Our starting design is a 75-residue minibinder that lays two helices against its target, an ArnR1-like winged helix-turn-helix domain-containing protein from Nitrososphaerota.

Here is the target sequence: MKNRSEIEIMAAILNAAVSNWEYKTTIMINAGVSHSQLTRYLMTAVDRKLMEYSEITGLYRTAEPGLIFIKKHEEMCRIFPAISDLPEVSHTNNYVVNESLSE

And here is the starting binder: MSEERKKRIRRLKEIALSPVQDLIDLFEELEKEKEEEEEEEGEEISEEEEELNAFFDSLLEELERIKRRIEELEQ

Predicted structure:
Amino acid sequence: MKNRSEIEIMAAILNAAVSNWEYKTTIMINAGVSHSQLTRYLMTAVDRKLMEYSEITGLYRTAEPGLIFIKKHEEMCRIFPAISDLPEVSHTNNYVVNESLSE
Amino acid sequence: MSEERKKRIRRLKEIALSPVQDLIDLFEELEKEKEEEEEEEGEEISEEEEELNAFFDSLLEELERIKRRIEELEQ
């Protein structure tokens, strides 16, 4: 089965916490990602302010830039429902392969 | 490929490039804001921060690849 692109994974993670503050585990389940994938994406999203994190509650919520990301990603997907529908360009990295090598 | 299919693809290409470019612009703005924040702090960038920056850069590179794939439709 073909893996989702990094952009598709980020969109799924941001979509999981749009309405309410959410547990990390709820986001993981709804986005369909591994714990290590989730950690990398969440840390990046918070660092770049796509997402908010509350140290008091331990919960995550998608911030305004993350909402813009979701909206634009949805607009793109209405035209091309999946990135896999586009002709592939050379790709030399695969997070699955890189994670395997690091283990 | 029929002429009508070529026209449809050309129109879809034009429509799809706008949101892709908007995403690239968003990420470039977030990158600029992060650079300004790092300058204001004046601190060395940790290995963890370097990894987060590198991953964010890889996401932007993917958006640029998507843009090129769209631009290459019906060359």

The first helix follows a largely hydrophobic strip through target L50, F69, M76, I79 and F80, with salt bridges to target D47, K49 and K72. The second sets binder F55 and F56 around target T44, then runs past target E6 and I7 toward F80.

Every structure and outcome here is a computed prediction about the interface, untested by experiment. We compare each mutant of the binder with the baseline, the best design so far.

## Mutant 1

We begin with L to H at position 23, F to I at 27 and F to S at 55, and the result is expected to be a far weaker binder. H23 and I27 still meet target F69. S55 hydrogen-bonds to target R40 and T44 but gives up the ring's packing against Y41 and T44. That loss is a plausible cause, though the swaps are not separated.

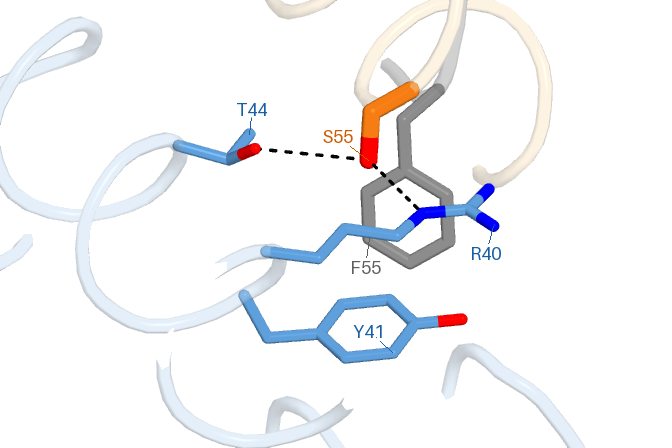
F to S at 55 beside target R40, Y41 and T44, with the old binder laid onto the new pose, the old side chain gray, the new orange and target residues blue. Here and below, any dashes link polar atoms that lie close in one sampled model; the description keeps to bonds found in a majority of the models.

## Mutant 2

Next come F to Q at position 55, F to Y at 56 and L to K at 63. Again we expect a much weaker binder. The old side chains covered target I7, Y41 and T44, and all the replacements are more polar, which may suit that surface poorly. The mutant cannot be placed reliably, so its contacts are unknown.

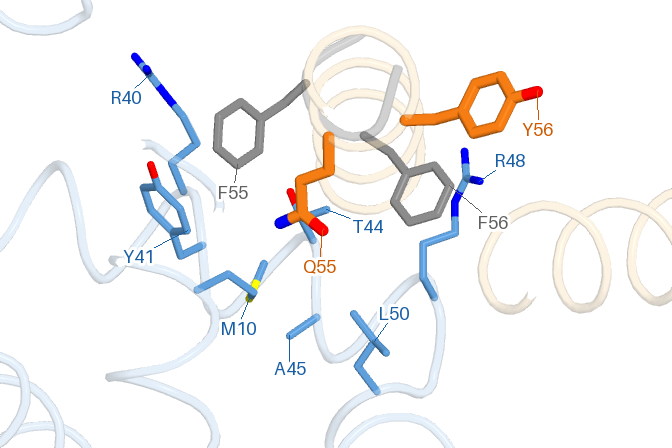
F to Q at 55 and F to Y at 56, laid onto the earlier pose near target Y41, T44 and R48.

## Mutant 3

With L to G at position 52 and F to K at 56, predicted binding is far weaker. Glycine all but abandons target M43 and loses D47, while lysine puts a positive charge against target R48, where a ring used to lie. Lost packing and repulsion could both contribute.

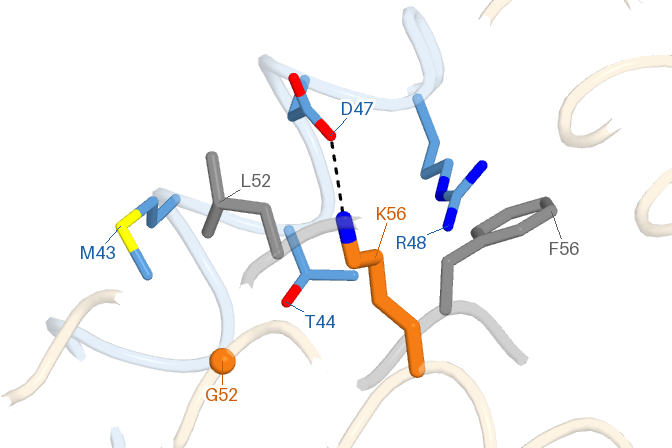
L to G at 52 and F to K at 56, facing target M43, T44, D47 and R48.

## Mutant 4

Swapping E to Y at position 31 and E to H at 37 leaves expected binding about the same. Either residue at 31 only grazes target R48. H37 loses the salt bridge to target K49, which therefore seems dispensable. We stay with the starting design.

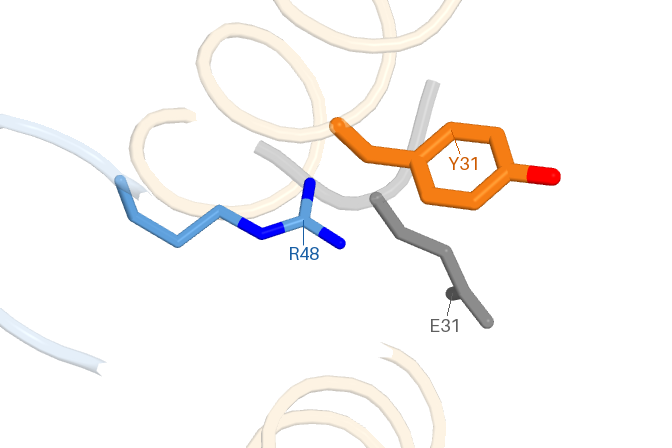
E to Y at 31, near target R48.

## Mutant 5

Now take L to I at position 23, K to E at 34 and S to W at 58. The prediction hardly moves, and the baseline stands. I23 adds target H73 to its neighbours, E34 turns a salt bridge with target D47 into a like-charge pairing, and W58 trades a hydrogen bond to target E6 for packing. Gains and losses may cancel.

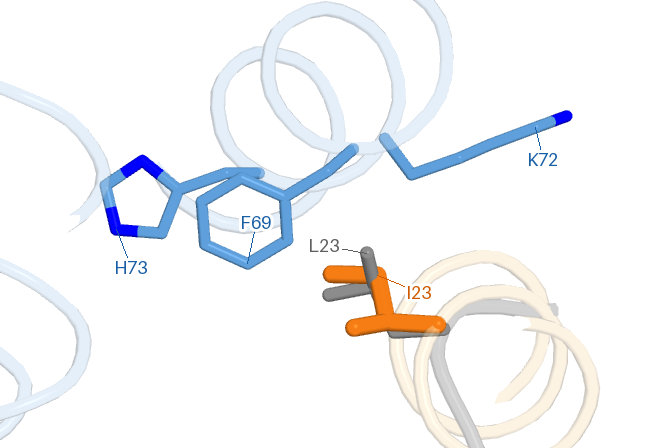
L to I at 23, with target F69, K72 and H73.

## Mutant 6

E to A at position 40 and R to K at 69 give a binder of similar expected strength, so neither is kept. Position 40 has no stable partner either way. K69 stays against target L86 without arginine's hydrogen bonds to the target backbone, suggesting that those add little.

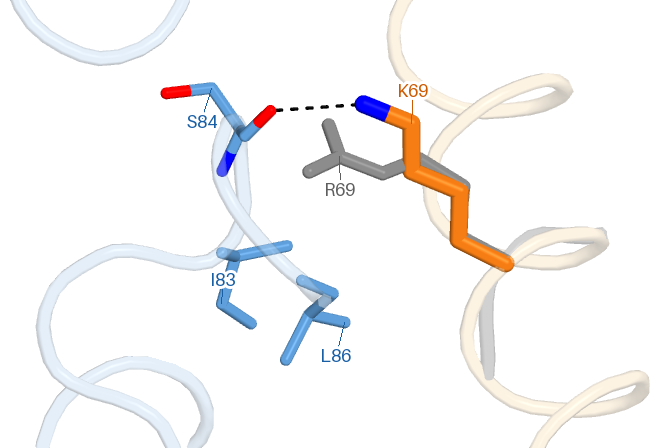
R to K at 69 near target I83, S84 and L86, with the old binder laid onto the new pose.

## Mutant 7

This mutant combines L to R at position 23, F to W at 55 and R to Q at 69. It is expected to be a much weaker binder, and there is no trustworthy pose to inspect. Perhaps a charge is unwelcome beside target F69, or tryptophan is too bulky beside target Y41.

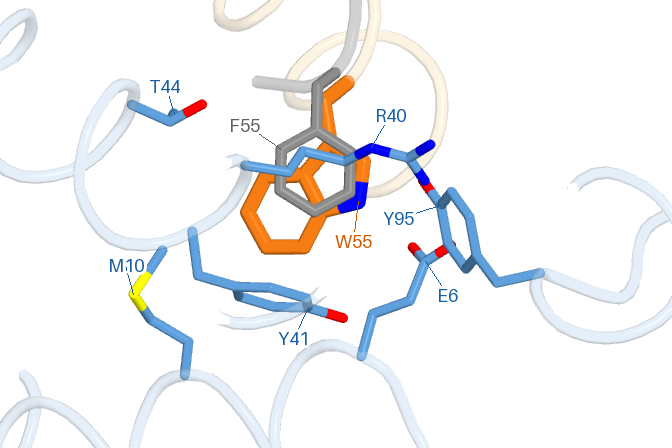
F to W at 55, laid onto the earlier pose among target E6, R40, Y41 and T44.

## Mutant 8

Here we have L to K at position 12 and P to L at 19. This is expected to be a stronger binder, and it becomes the baseline. The partners are unchanged: target I79 for position 12, and target K72, E75 and M76 for 19. Contacts alone do not explain the gain. Proline lacks the backbone hydrogen-bond donor that a helix uses, so replacing it may steady the first helix, although K12 could also contribute.

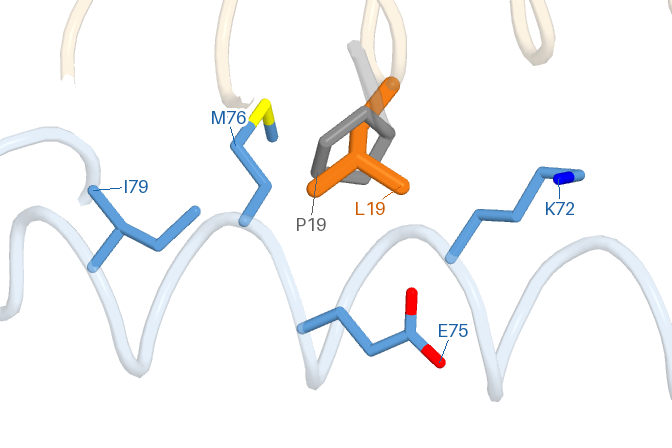
P to L at 19, beside target K72, E75, M76 and I79.

## Mutant 9

K to Q at position 34, R to V at 69 and E to I at 72 make little difference to predicted binding, and we leave them behind. Q34 loses the salt bridge to target D47, V69 lets go of target L86, and position 72 still has no lasting contact. Neither lost interaction appears essential.

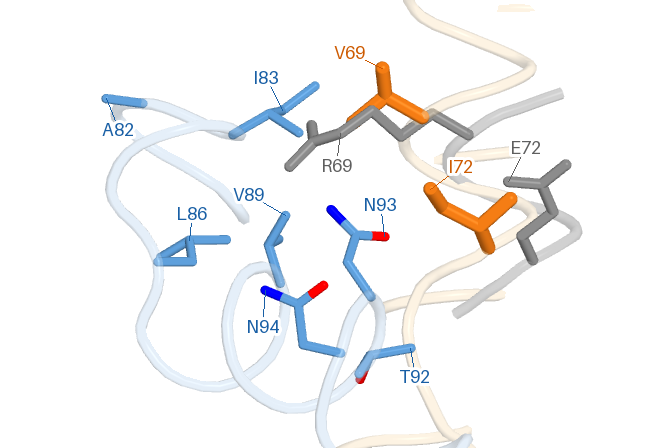
R to V at 69 and E to I at 72, with target I83, L86 and V89.

## Mutant 10

We try A to M at position 16, L to N at 52 and S to I at 58. Expected strength is level, so the baseline holds. M16 additionally reaches target M76, while I58 loses the hydrogen bond to target E6. N52 leaves target M43 but hydrogen-bonds to target R40 and T44, which may compensate.

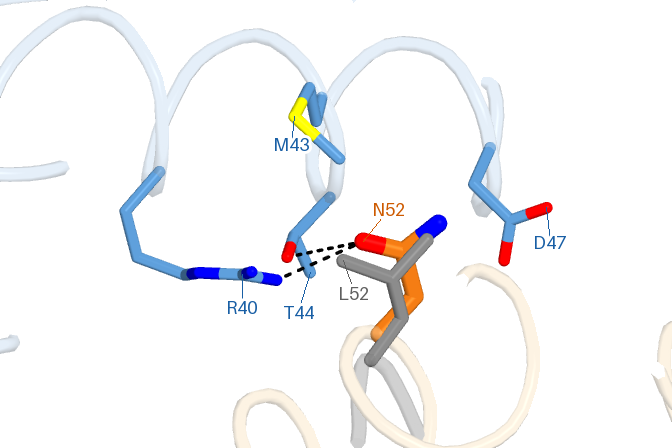
L to N at 52, among target R40, M43, T44 and D47.

## Mutant 11

Pair E to P at position 31 with F to Y at 55, and we expect a weaker binder. P31 meets target K49, but puts proline within a helix. Y55 keeps target R40 and T44 while losing E6 and Y41. Either helix strain or a poorly accommodated hydroxyl could be responsible.

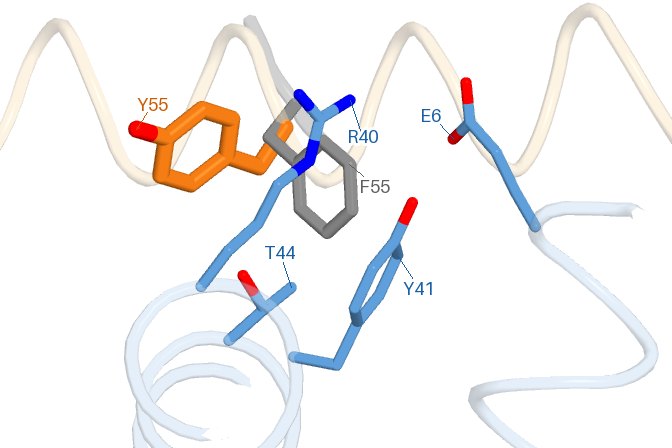
F to Y at 55, with target E6, R40, Y41 and T44.

## Mutant 12

The swaps are L to I at position 23, E to G at 72 and L to I at 73. Together they yield a stronger predicted binder, our new baseline. I23 adds target H73, and binder I73 now touches target I83 as well as F80. G72 has no steady partner. Broader packing may help, but I23 also appeared in mutant 5 without a net gain, so we cannot credit it alone.

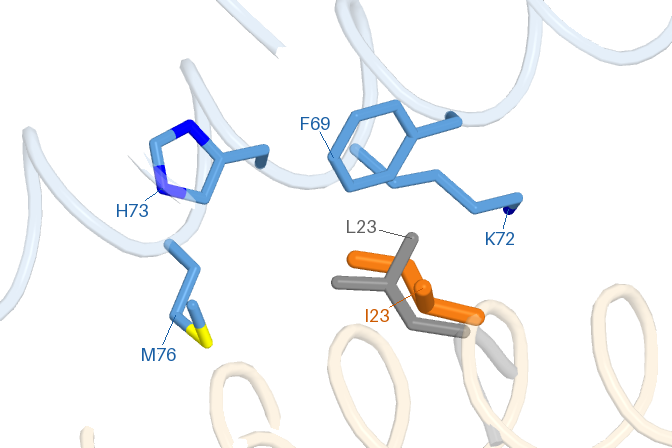
L to I at 23, beside target F69, K72, H73 and M76.

## Mutant 13

With L to W at position 19, F to Y at 55 and L to F at 59, a far weaker binder is expected. W19 exchanges target K72 for I79. Y55 retains only target R40, while F59 spreads onto target M10, Y41 and T44. The larger ring at 59 may be crowding its neighbour out.

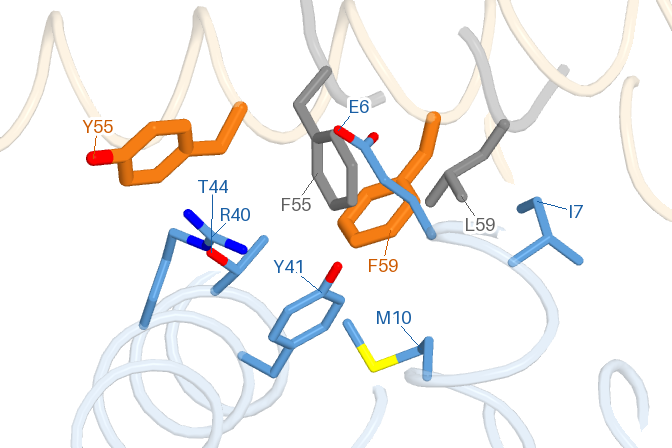
L to F at 59 and F to Y at 55, around target M10, R40, Y41 and T44.

## Mutant 14

I to K at position 15 and L to I at 52 leave predicted strength essentially unchanged, and are not adopted. Both keep their partners: target I79 for K15, and target M43, T44 and D47 for I52. Lysine's hydrocarbon stem can probably stand in for isoleucine here.

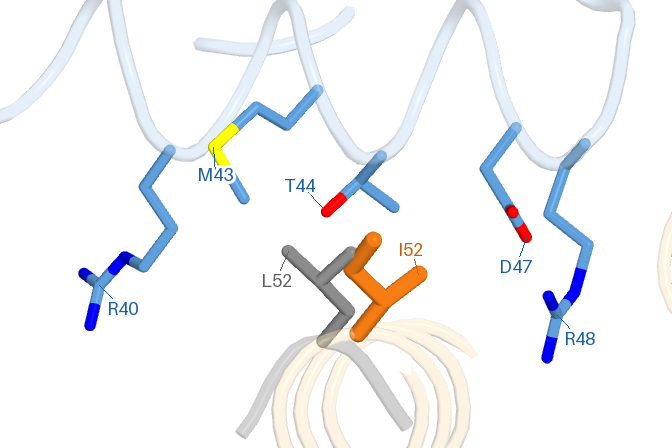
L to I at 52, facing target M43, T44 and D47.

## Mutant 15

Consider E to Q at position 49, L to I at 52 and R to K at 69. Expected binding roughly matches the baseline, which stays. Q49 replaces a like-charge encounter with target D47 by a hydrogen bond, I52 keeps its partners, and K69 hydrogen-bonds to the backbone of target S84 and L86. Losing the bridge from binder E37 to target K49 is a doubtful offset, given mutant 4.

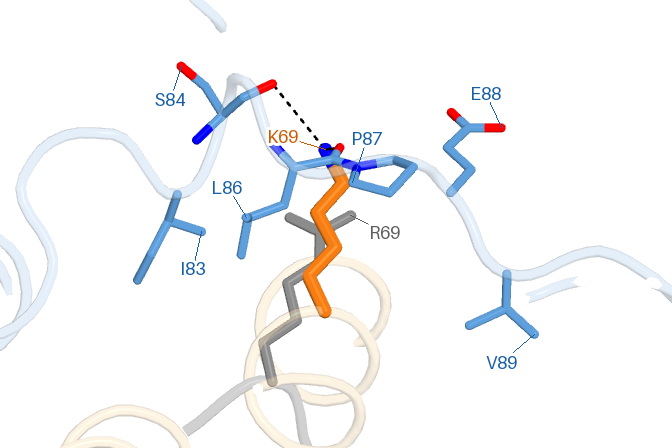
R to K at 69, alongside target S84, L86 and E88.

## Mutant 16

E to D at position 31, N to D at 53 and R to K at 69 bring no clear change in predicted binding, and are set aside. Both aspartates form salt bridges with target R48, but D53 also sits near the negative target D47, and binder K34 near the positive R48. K69 touches target L86 without a hydrogen bond. Attraction and repulsion may balance.

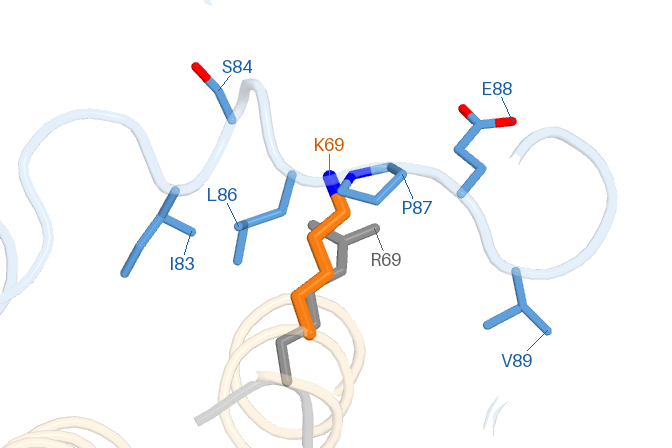
R to K at 69, near target I83, L86 and P87.

## Mutant 17

Now we make just E to D at position 31 and R to K at 69. This binder is expected to be about as strong as the baseline, which we keep. D31 bridges to target R48, and K69 hydrogen-bonds to the backbone of target S84 and L86. Even without D53, these polar contacts bring no evident benefit.

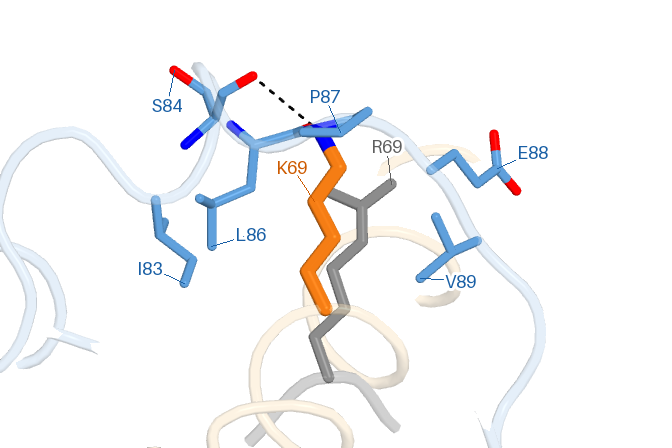
R to K at 69, with target I83, S84, L86 and E88.

## What this target wants

The best design is mutant 12: MSEERKKRIRRKKEIALSLVQDIIDLFEELEKEKEEEEEEEGEEISEEEEELNAFFDSLLEELERIKRRIEGIEQ

It carries K12, L19, I23, G72 and I73, and is expected to be a far stronger binder than the start, with a confidently predicted interface.

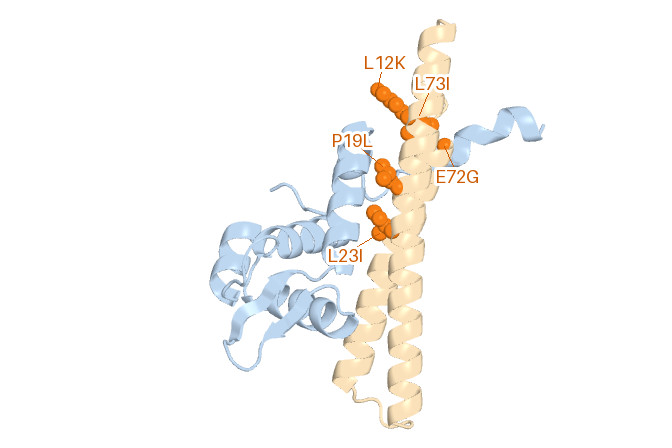
The final complex, with the target pale blue, the binder pale orange and side chains that differ from the start as orange spheres.

The predictions favor a long hydrophobic face. Binder A16, L19, V20, I23, L26, F27 and L30 cover the target strip from F80 through M76 and F69 to L50, while binder I70 and I73 meet target F80 and I83. They also favor keeping phenylalanine at 55 and 56, around target T44, and leucine at 59 and 63, against target I7. Every mutant altering 55 or 56 fares worse, though always with accompanying swaps.

Position 52 appears to accept isoleucine or asparagine, and 12 and 15 accept lysine. Rearranging salt bridges around target D47, R48 and K49, or hydrogen bonds from binder position 69, offers little. The predictions lean against proline within the first helix, histidine or arginine at 23, a positive charge at 56, and extra bulk at 55 and 59.